Biochemist: The target is a HicB-like antitoxin of toxin-antitoxin system domain-containing protein: MKFKVILEPQPEGGYVAYVPALPGCMSQGETKEEALKNIKEAIELYLEVLEERRMGKTLKKFVKHSDKTQIVEVSL

The starting antibody Fv, with heavy (HC) and light (LC) chains each numbered sequentially, is: VH: QVQLVQSGAEVKKPGASVKVSCKAFGYTFTESLIHWVRQAPGQGLEWVGWINAQNGMTRYAQKFQGRVTMTRDTSISTAYMELSRLRSDDTAVYYCARSQLFGPPAMDSWGQGTMVTVSS VL: DIQMTQSPSSVSASVGDRVTIACQASQYVDDYLNWYQQRPGKAPQLLIYKASSLQSGVPSRFSGSGSGTDFTLTINSLQPEDFATYYCQQAFIYPYTFGGGTKLEIK

The predicted pose of the binder on its target:
């Protein structure tokens, strides 16, 4: 999965990075390499939260749509 | 139903400050960015910035940096925009608008607008 | 800052007509281009996001296309309620910027 990252040099030094596709996904670093490393970690966290949110909405939707629908939790 | 409800119209003198509120209904407030967009009479739209309702992080258009402060109160699902050192060309309708943190980068719900008039 | 240029600035058309509105970005914005409708005295409403995706609840007579710098909003079979001003907006590089608007008048 590839994302475009905007890398903004700061007047005081260092960089801010953000991801246009992921609203509010931002990071910073003292160097270009550090900012890119940090934005990769921010993207991974962002996508993890997004997946958890989608799973939660799906289960909640099923419960609300039918009294006959059973929700089954699967342990790993 | 998603709804954003803003505070009422304000009349201010040059040099004063104004604080506009935006209360969110019908969704989880902390899962959004709240944008502020203004429109001078008979003019187009101008983006002021956003606040992340989850963590309070802000991004401002450079033109407003140093004069605008955006805050939120998650306990009442409300965002605020304060604009200081007002001048006549700040006269505009100020809208708040939502984009979803985990959705497309688009302002998918808008408040009704707050008219701010700056005159002596 | 990315300048967004809309054309035409106004257009007059009849119910049932097909109308196209152009939006040009001064720099590359990929497909992070949104379209909004603003009826007189009302707040803007999202029509199209990501250049071509139709927002929920928006009639299918609205469509968007383009990428990079050149974008088009098309309204097929114009209806009386489409009398409004239309704005494009890029969401690629901060600050977010809007086009100057296109006022659609119904004959």
């Amino acid at each position: 999965m590839k994302f475009k990252v905007i890398l903004e040099p700061q007047p005081e030094g260092g960089y801010v990075a953000y991801v246009p596709a992921l609203p509010g996904c931002m990071s910073q670093g003292e160097t270009k390499e550090e900012a890119l490393k940090n934005i990769k970690e921010a993207i991974e966290l962002y996508l993890e939260v997004l997946e958890e949110r989608r799973m939660g909405k799906t289960l909640k939707k099923f419960v609300k749509h039918s009294d006959k629908t059973q929700i089954v939790e699967v342990s790993l | 139903q998603v709804q954003l409800v803003q505070s009422g119209a304000e009349v201010k003198k040059p040099g004063a400050s104004v604080k506009v509120s935006c209360k969110a209904f019908g969704y989880t407030f902390t899962e959004s960015l709240i944008h502020w967009v203004r429109q001078a009479p008979g003019q187009g739209l101008e983006w002021v910035g956003w606040i992340n309702a989850q963590n309070g992080m802000t991004r401002y258009a450079q033109k407003f940096q140093g004069r605008v402060t955006m805050t939120r109160d998650t306990s009442i699902s409300t965002a605020y925009m304060e604009l200081s050192r007002l001048r006549s060309d700040d006269t505009a309708v100020y809208y708040c608008a939502r984009s979803q943190l985990f959705g497309p980068p688009a302002m998918d719900s808008w408040g009704q607008g707050t008219m701010v008039t700056v005159s002596s | 800052d990315i300048q967004m240029t809309q054309s035409p600035s106004s257009v007059s058309a009849s119910v049932g007509d097909r109308v196209t509105i152009a939006c040009q970005a001064s720099q590359y914005v990929d497909d992070y281009l949104n379209w909004y409708q603003q009826r007189p005295g009302k707040a803007p409403q999202l029509l199209i996001y990501k250049a071509s995706s139709l927002q929920s609840g928006v009639p299918s007579r609205f469509s968007g296309s383009g990428s990079g710098t050149d974008f088009t909003l098309t309204i097929n079979s114009l209806q009386p309620e489409d009398f409004a001003t239309y704005y494009c907006q890029q969401a690629f590089i901060y600050p977010y910027t809007f086009g100057g608007g296109t006022k659609l008048e119904i004959k």

Structural biologist: All structures and binding effects here are computed, and none has been checked by experiment.

Biochemist: What does LC Y28L + Y32H do? LC Y28 grazes target K4, while LC Y32 rests against target loop residues P20 and A21.

Structural biologist: Predicted affinity is about unchanged, so the starting design remains our reference, the best so far. LC L28 has no stable contact, and LC H32 preserves the packing. The pair could conceal opposing effects.

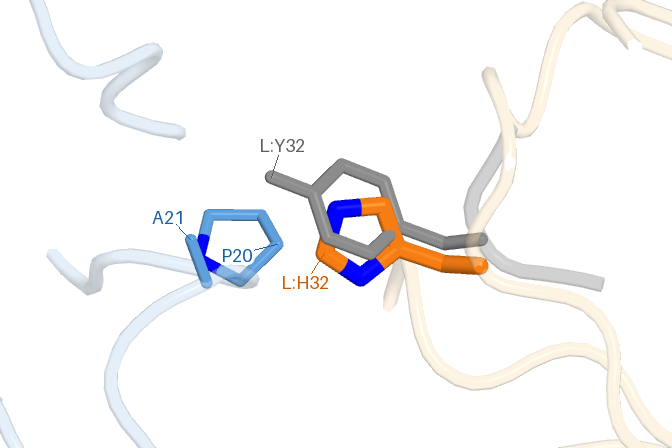
LC Y32H beside target P20 and A21, with the old side chain gray, the new one orange and target residues blue. Throughout, dashed lines are the polar contacts of just the one model drawn; the discussion ignores those that don't recur across predictions.

Biochemist: And LC Y32F alone, against the same target P20 and A21?

Structural biologist: Predicted affinity rises, and this candidate becomes the reference. Phenylalanine keeps the same contacts, so this nonpolar patch probably suits a ring without the hydroxyl, which is costly to remove from water.

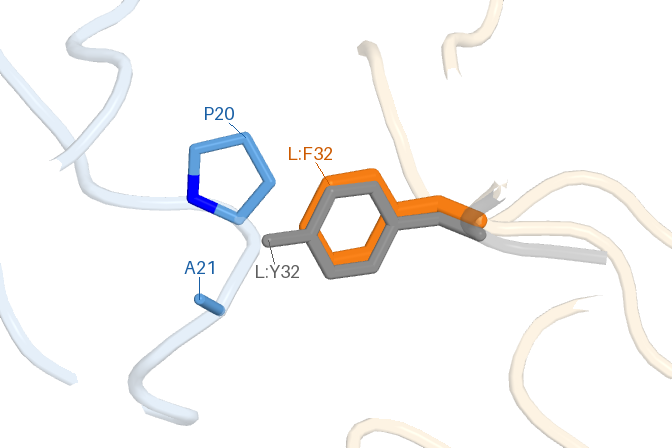
LC Y32F beside target P20 and A21.

Biochemist: In CDR-H3, HC L101 makes a backbone hydrogen bond with target Y46, and HC P104 brushes target P23. What about HC L101I + P104Y?

Structural biologist: It is a far poorer predicted binder. HC I101 retains the bond, but HC Y104 finds no lasting partner. HC P105 gains packing against target P23, while HC L33 loses target G24. The loop may rearrange, though neither replacement can be blamed individually.

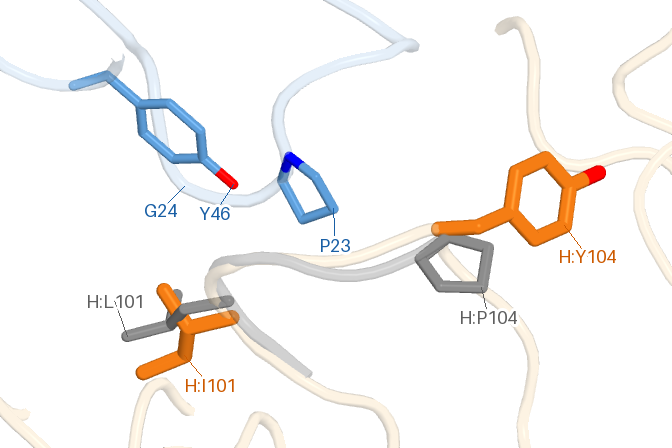
HC L101I + P104Y with target P23, G24 and Y46.

Biochemist: LC I93, in CDR-L3, only skims target strand residues I6 and Y18. How does LC I93G fare?

Structural biologist: Predicted affinity falls sharply. Glycine still grazes target Y18, LC F92 gains a backbone hydrogen bond to that residue, and HC R59 gains packing against target M26. These contacts don't explain the loss; perhaps glycine makes the loop too flexible.

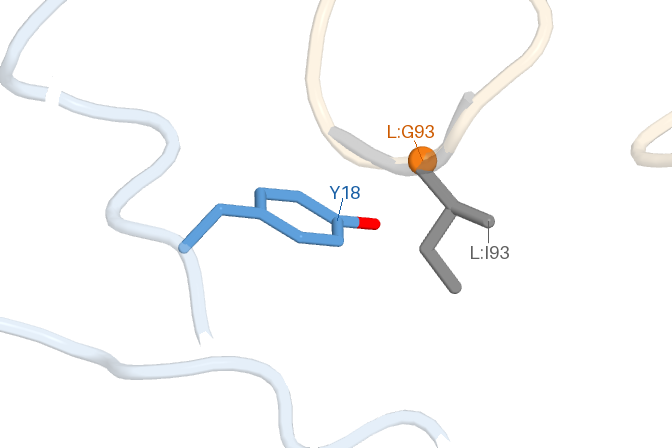
LC I93G near target Y18, with the old binder laid onto the new pose.

Biochemist: Its neighbor LC F92 lies against target K4, I6 and P20. What happens with LC F92V?

Structural biologist: That is predicted to weaken binding greatly. The candidate has no reliable placement on the target, so its contacts are unknown. Valine is plausibly too short to span the surface the ring covers.

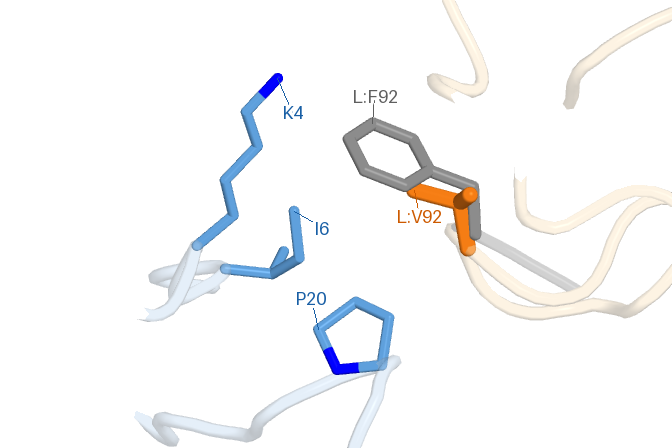
LC F92V with target K4, I6 and P20.

Biochemist: What about HC P104H, replacing the proline that lightly touches target P23?

Structural biologist: Predicted affinity falls. Histidine makes the same marginal contact, which leaves the result unexplained. Both candidates lacking this proline fare worse, so its rigidity may help shape CDR-H3.

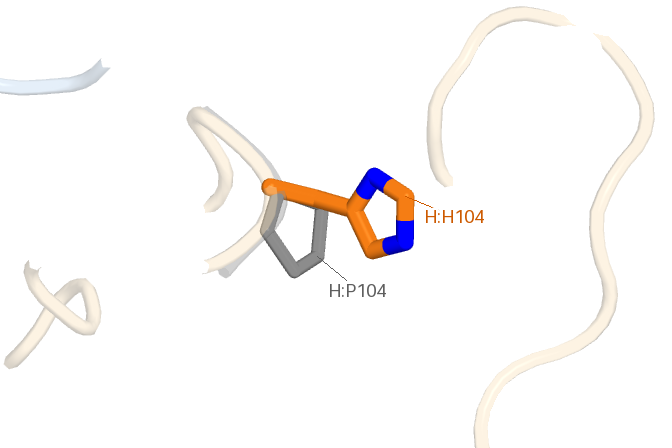
HC P104H, with no target residue close enough to be drawn.

Biochemist: HC F102 leans on the target's helical residues Y46, V49, L50 and R53. What does HC F102W give?

Structural biologist: Predicted affinity holds about level, and the reference keeps phenylalanine. Tryptophan covers the same residues and adds a backbone hydrogen bond to target Y46. A larger ring apparently offers no net benefit.

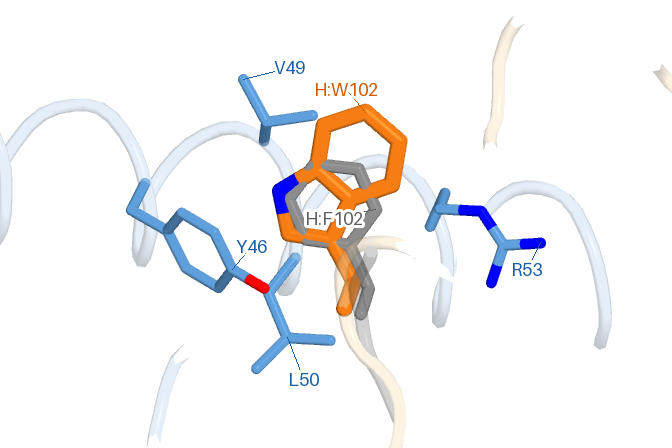
HC F102W with target Y46, V49, L50 and R53.

Biochemist: And HC F102G, at that same helical surface?

Structural biologist: This is a better predicted binder and becomes the reference. The ring's packing disappears, and the backbone hydrogen bond to target Y46 passes from HC L101 to HC G102. HC R59 also gains packing against target M26. Glycine may allow a backbone fit that is worth more than the lost packing.

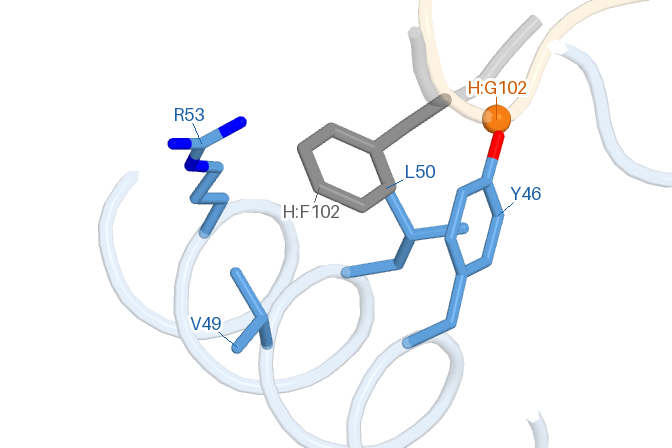
HC F102G with target Y46, V49, L50 and R53.

Biochemist: LC I93 brushes target I6 and Y18, while LC Y94 meets target Y18 through packing and a backbone hydrogen bond. How about LC I93L + Y94P?

Structural biologist: Predicted affinity falls steeply, and the modeled pose is too uncertain to interpret. Proline might distort CDR-L3, but this candidate cannot separate the two replacements.

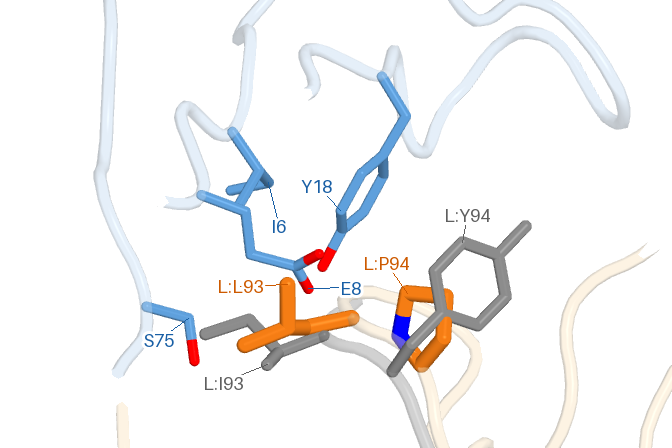
LC I93L + Y94P laid onto the earlier design's pose, with target I6, E8, Y18 and S75.

Biochemist: What if LC Y94R replaces that tyrosine against target Y18?

Structural biologist: It is predicted to weaken binding. Arginine keeps the packing and backbone bond and adds a salt bridge to target E8, while LC I93 settles against target I6. The contacts alone don't account for the decline. An aromatic ring may fit target Y18 better, and burying charge has a cost.

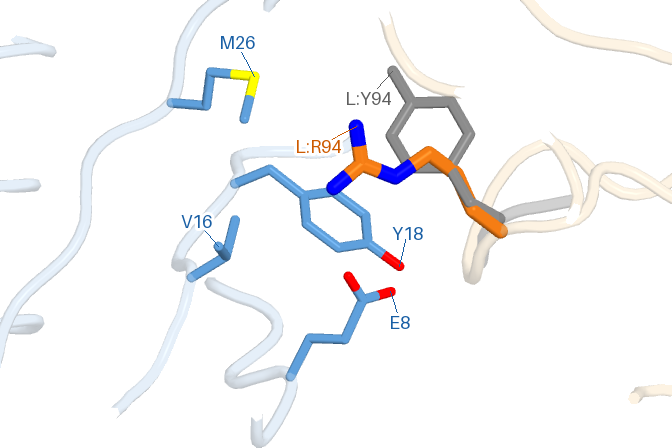
LC Y94R with target E8, V16, Y18 and M26.

Biochemist: HC G102 now has the backbone hydrogen bond to target Y46. What follows from HC G102N?

Structural biologist: The candidate is a poorer predicted binder. Asparagine only grazes target L50, the bond returns to HC L101, and HC E31 loses its salt bridge with target R53. Asparagine seems to offer neither glycine's freedom nor an aromatic ring's packing.

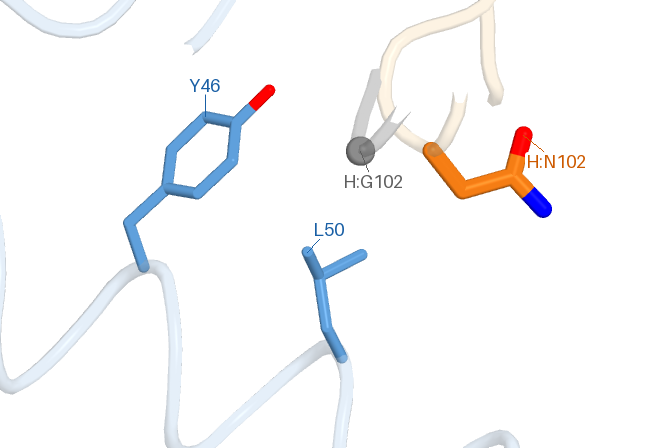
HC G102N with target Y46 and L50.

Biochemist: Back at the tyrosine that packs and bonds with target Y18, how does LC Y94K do?

Structural biologist: Predicted affinity falls a long way, although both interactions survive and LC I93 gains packing against target I6. A flexible, charged chain again seems a poor substitute for the ring. Lysine also lacks arginine's flat end group and makes no salt bridge to target E8, possibly explaining its larger loss.

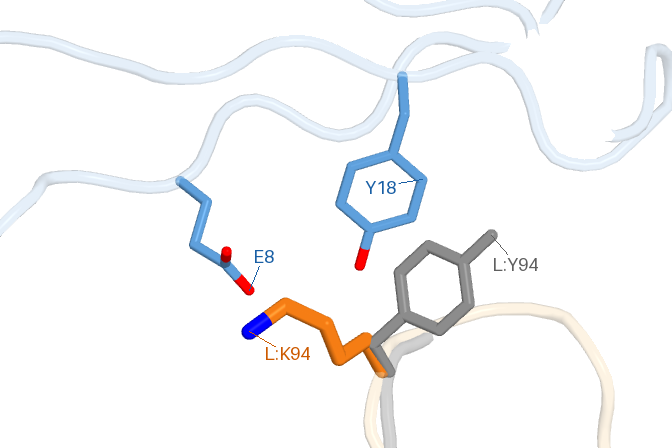
LC Y94K with target E8 and Y18.

Biochemist: And LC Y94P by itself, at that contact with target Y18?

Structural biologist: It is predicted to weaken binding severely. Proline still lies against target Y18, but the backbone bond is gone, consistent with its lack of an amide hydrogen. LC D30 and LC F92 both lose packing against target K4. New packing of HC L101 against target Y46 and LC I93 against target I6 evidently does not compensate.

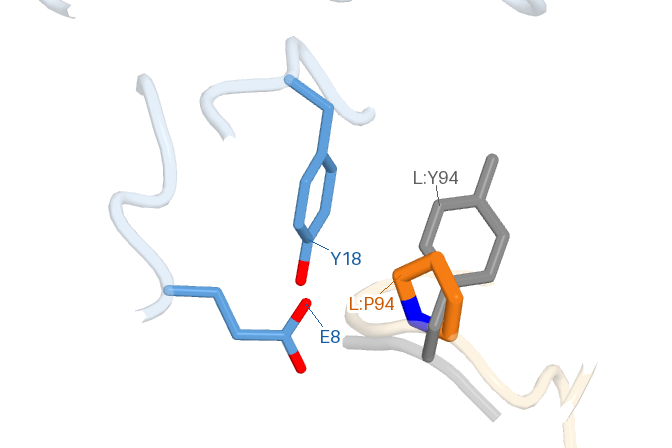
LC Y94P with target E8 and Y18.

Biochemist: What about HC G102Y + LC Y94P, where the old residues make backbone hydrogen bonds with target Y46 and Y18, respectively?

Structural biologist: That is a much poorer predicted binder, with no trustworthy pose. LC Y94P alone already causes a large loss, so we learn little about tyrosine at HC 102.

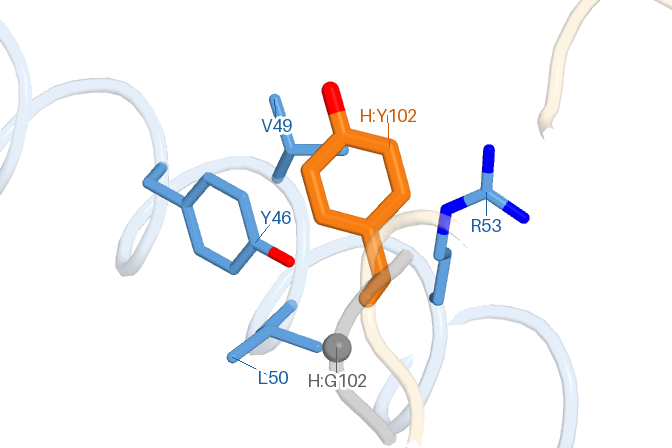
HC G102Y with target Y46, V49, L50 and R53.

Biochemist: In CDR-L1, LC F32 covers target P20 and A21. What is the effect of LC F32K?

Structural biologist: Predicted affinity falls markedly. Lysine reaches the same residues, so the likely problem is chemical: it brings a charge to a nonpolar patch with nothing to balance it.

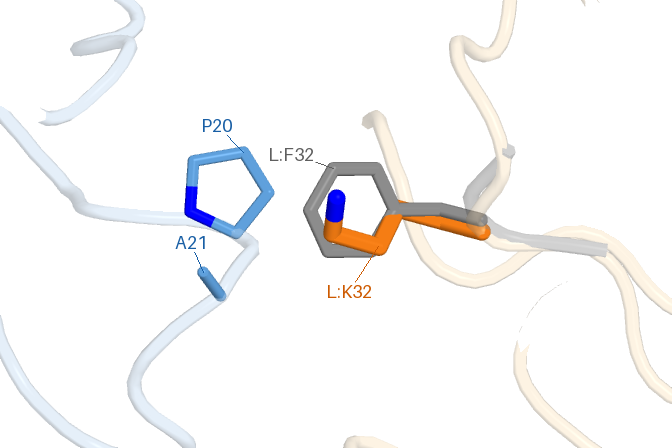
LC F32K beside target P20 and A21.

Biochemist: And LC F32N on that patch?

Structural biologist: It too is predicted to weaken binding, though less than lysine. Asparagine scarcely reaches target P20 and A21. Being short and polar, it probably gives up packing while escaping the cost of a full charge.

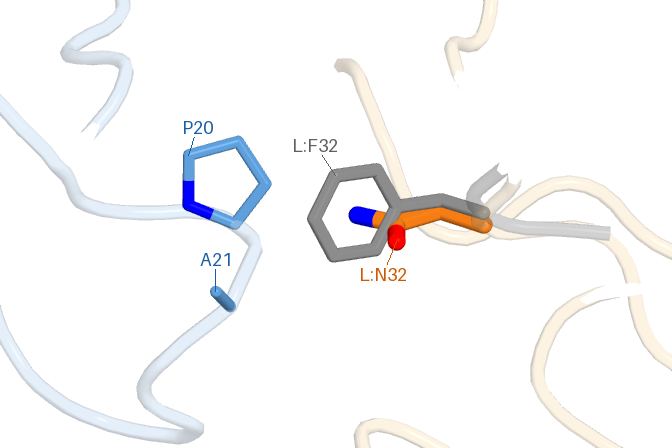
LC F32N beside target P20 and A21.

Biochemist: HC R59, in CDR-H2, forms a salt bridge with target E8 and rests against target M26. HC S99, in CDR-H3, just brushes target P23. What does HC R59Y + S99I do?

Structural biologist: The pair is predicted to strengthen binding, and both replacements enter the reference. HC Y59 keeps the packing against target M26 without the salt bridge, while HC M57 loses its contact there. HC I99 and HC P105 now press against target P23, and LC I93 against target I6. Better nonpolar enclosure of target P23 is a plausible reason, but neither replacement is isolated.

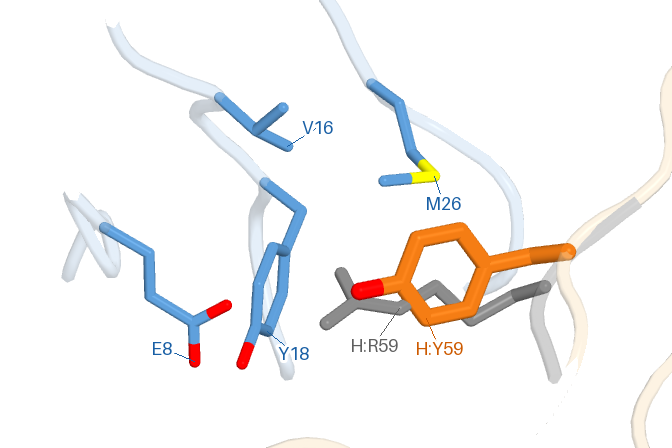
HC R59Y with target E8, V16, Y18 and M26.

Biochemist: HC L33, in CDR-H1, sits against target loop residues P23 and G24. How does HC L33H compare?

Structural biologist: Predicted affinity falls. Histidine keeps target G24 but loses target P23, as does HC P105. HC W50 loses its packing against target G24, and LC Y28 its hydrogen bond to target K4, although HC Y59 gains one to target E8. The polar ring probably unsettles the nonpolar cluster around this target loop.

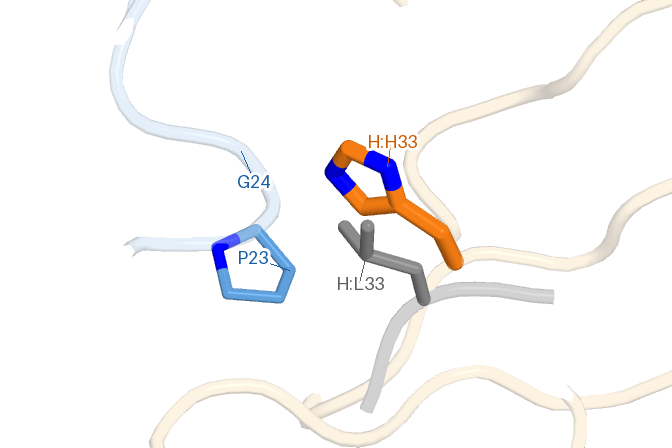
HC L33H with target P23 and G24.

Biochemist: Which candidate ranks best overall?

Structural biologist: The one carrying HC R59Y + S99I + F102G and LC Y32F. It is a far better predicted binder than the start, with a confidently modeled interface. Its sequence is: VH: QVQLVQSGAEVKKPGASVKVSCKAFGYTFTESLIHWVRQAPGQGLEWVGWINAQNGMTYYAQKFQGRVTMTRDTSISTAYMELSRLRSDDTAVYYCARIQLGGPPAMDSWGQGTMVTVSS VL: DIQMTQSPSSVSASVGDRVTIACQASQYVDDFLNWYQQRPGKAPQLLIYKASSLQSGVPSRFSGSGSGTDFTLTINSLQPEDFATYYCQQAFIYPYTFGGGTKLEIK

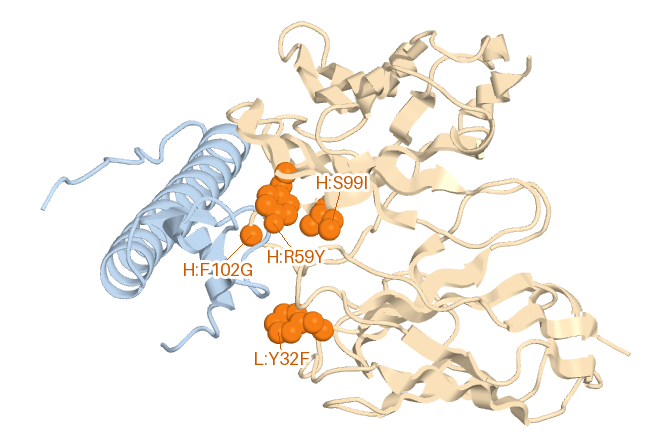
The whole final complex, with the target pale blue, the binder pale orange and side chains that differ from the start as orange spheres.

Biochemist: So what does this target want from a binder?

Structural biologist: The predictions favor nonpolar cover for the target's loop residues: phenylalanine at LC 32 against target P20 and A21, and leucine at HC 33 against target P23 and G24. HC I99 and HC P105 also surround target P23, while the rings of HC W50 and HC Y59 meet target M26. The support for HC I99 and HC Y59 applies only to the pair.

Along the target's strands, they favor an intact CDR-L3, with an aromatic LC F92 across target K4, I6 and nearby P20, isoleucine at LC 93, and LC Y94 supplying packing and a backbone hydrogen bond at target Y18. At the helical surface, glycine at HC 102, bonded through the backbone to target Y46, does better than a large ring. Salt bridges from HC E31 to target R53 and LC D30 to target K4 are present in the final model, though no candidate tests them directly.

The predictions argue against lysine or asparagine at LC 32, histidine at HC 33, asparagine at HC 102, shrinking LC 92 or LC 93, positive charge or proline at LC 94, and giving up HC P104. They also caution against judging by contacts alone, since a candidate can gain a salt bridge and lose predicted affinity, or shed packing and improve.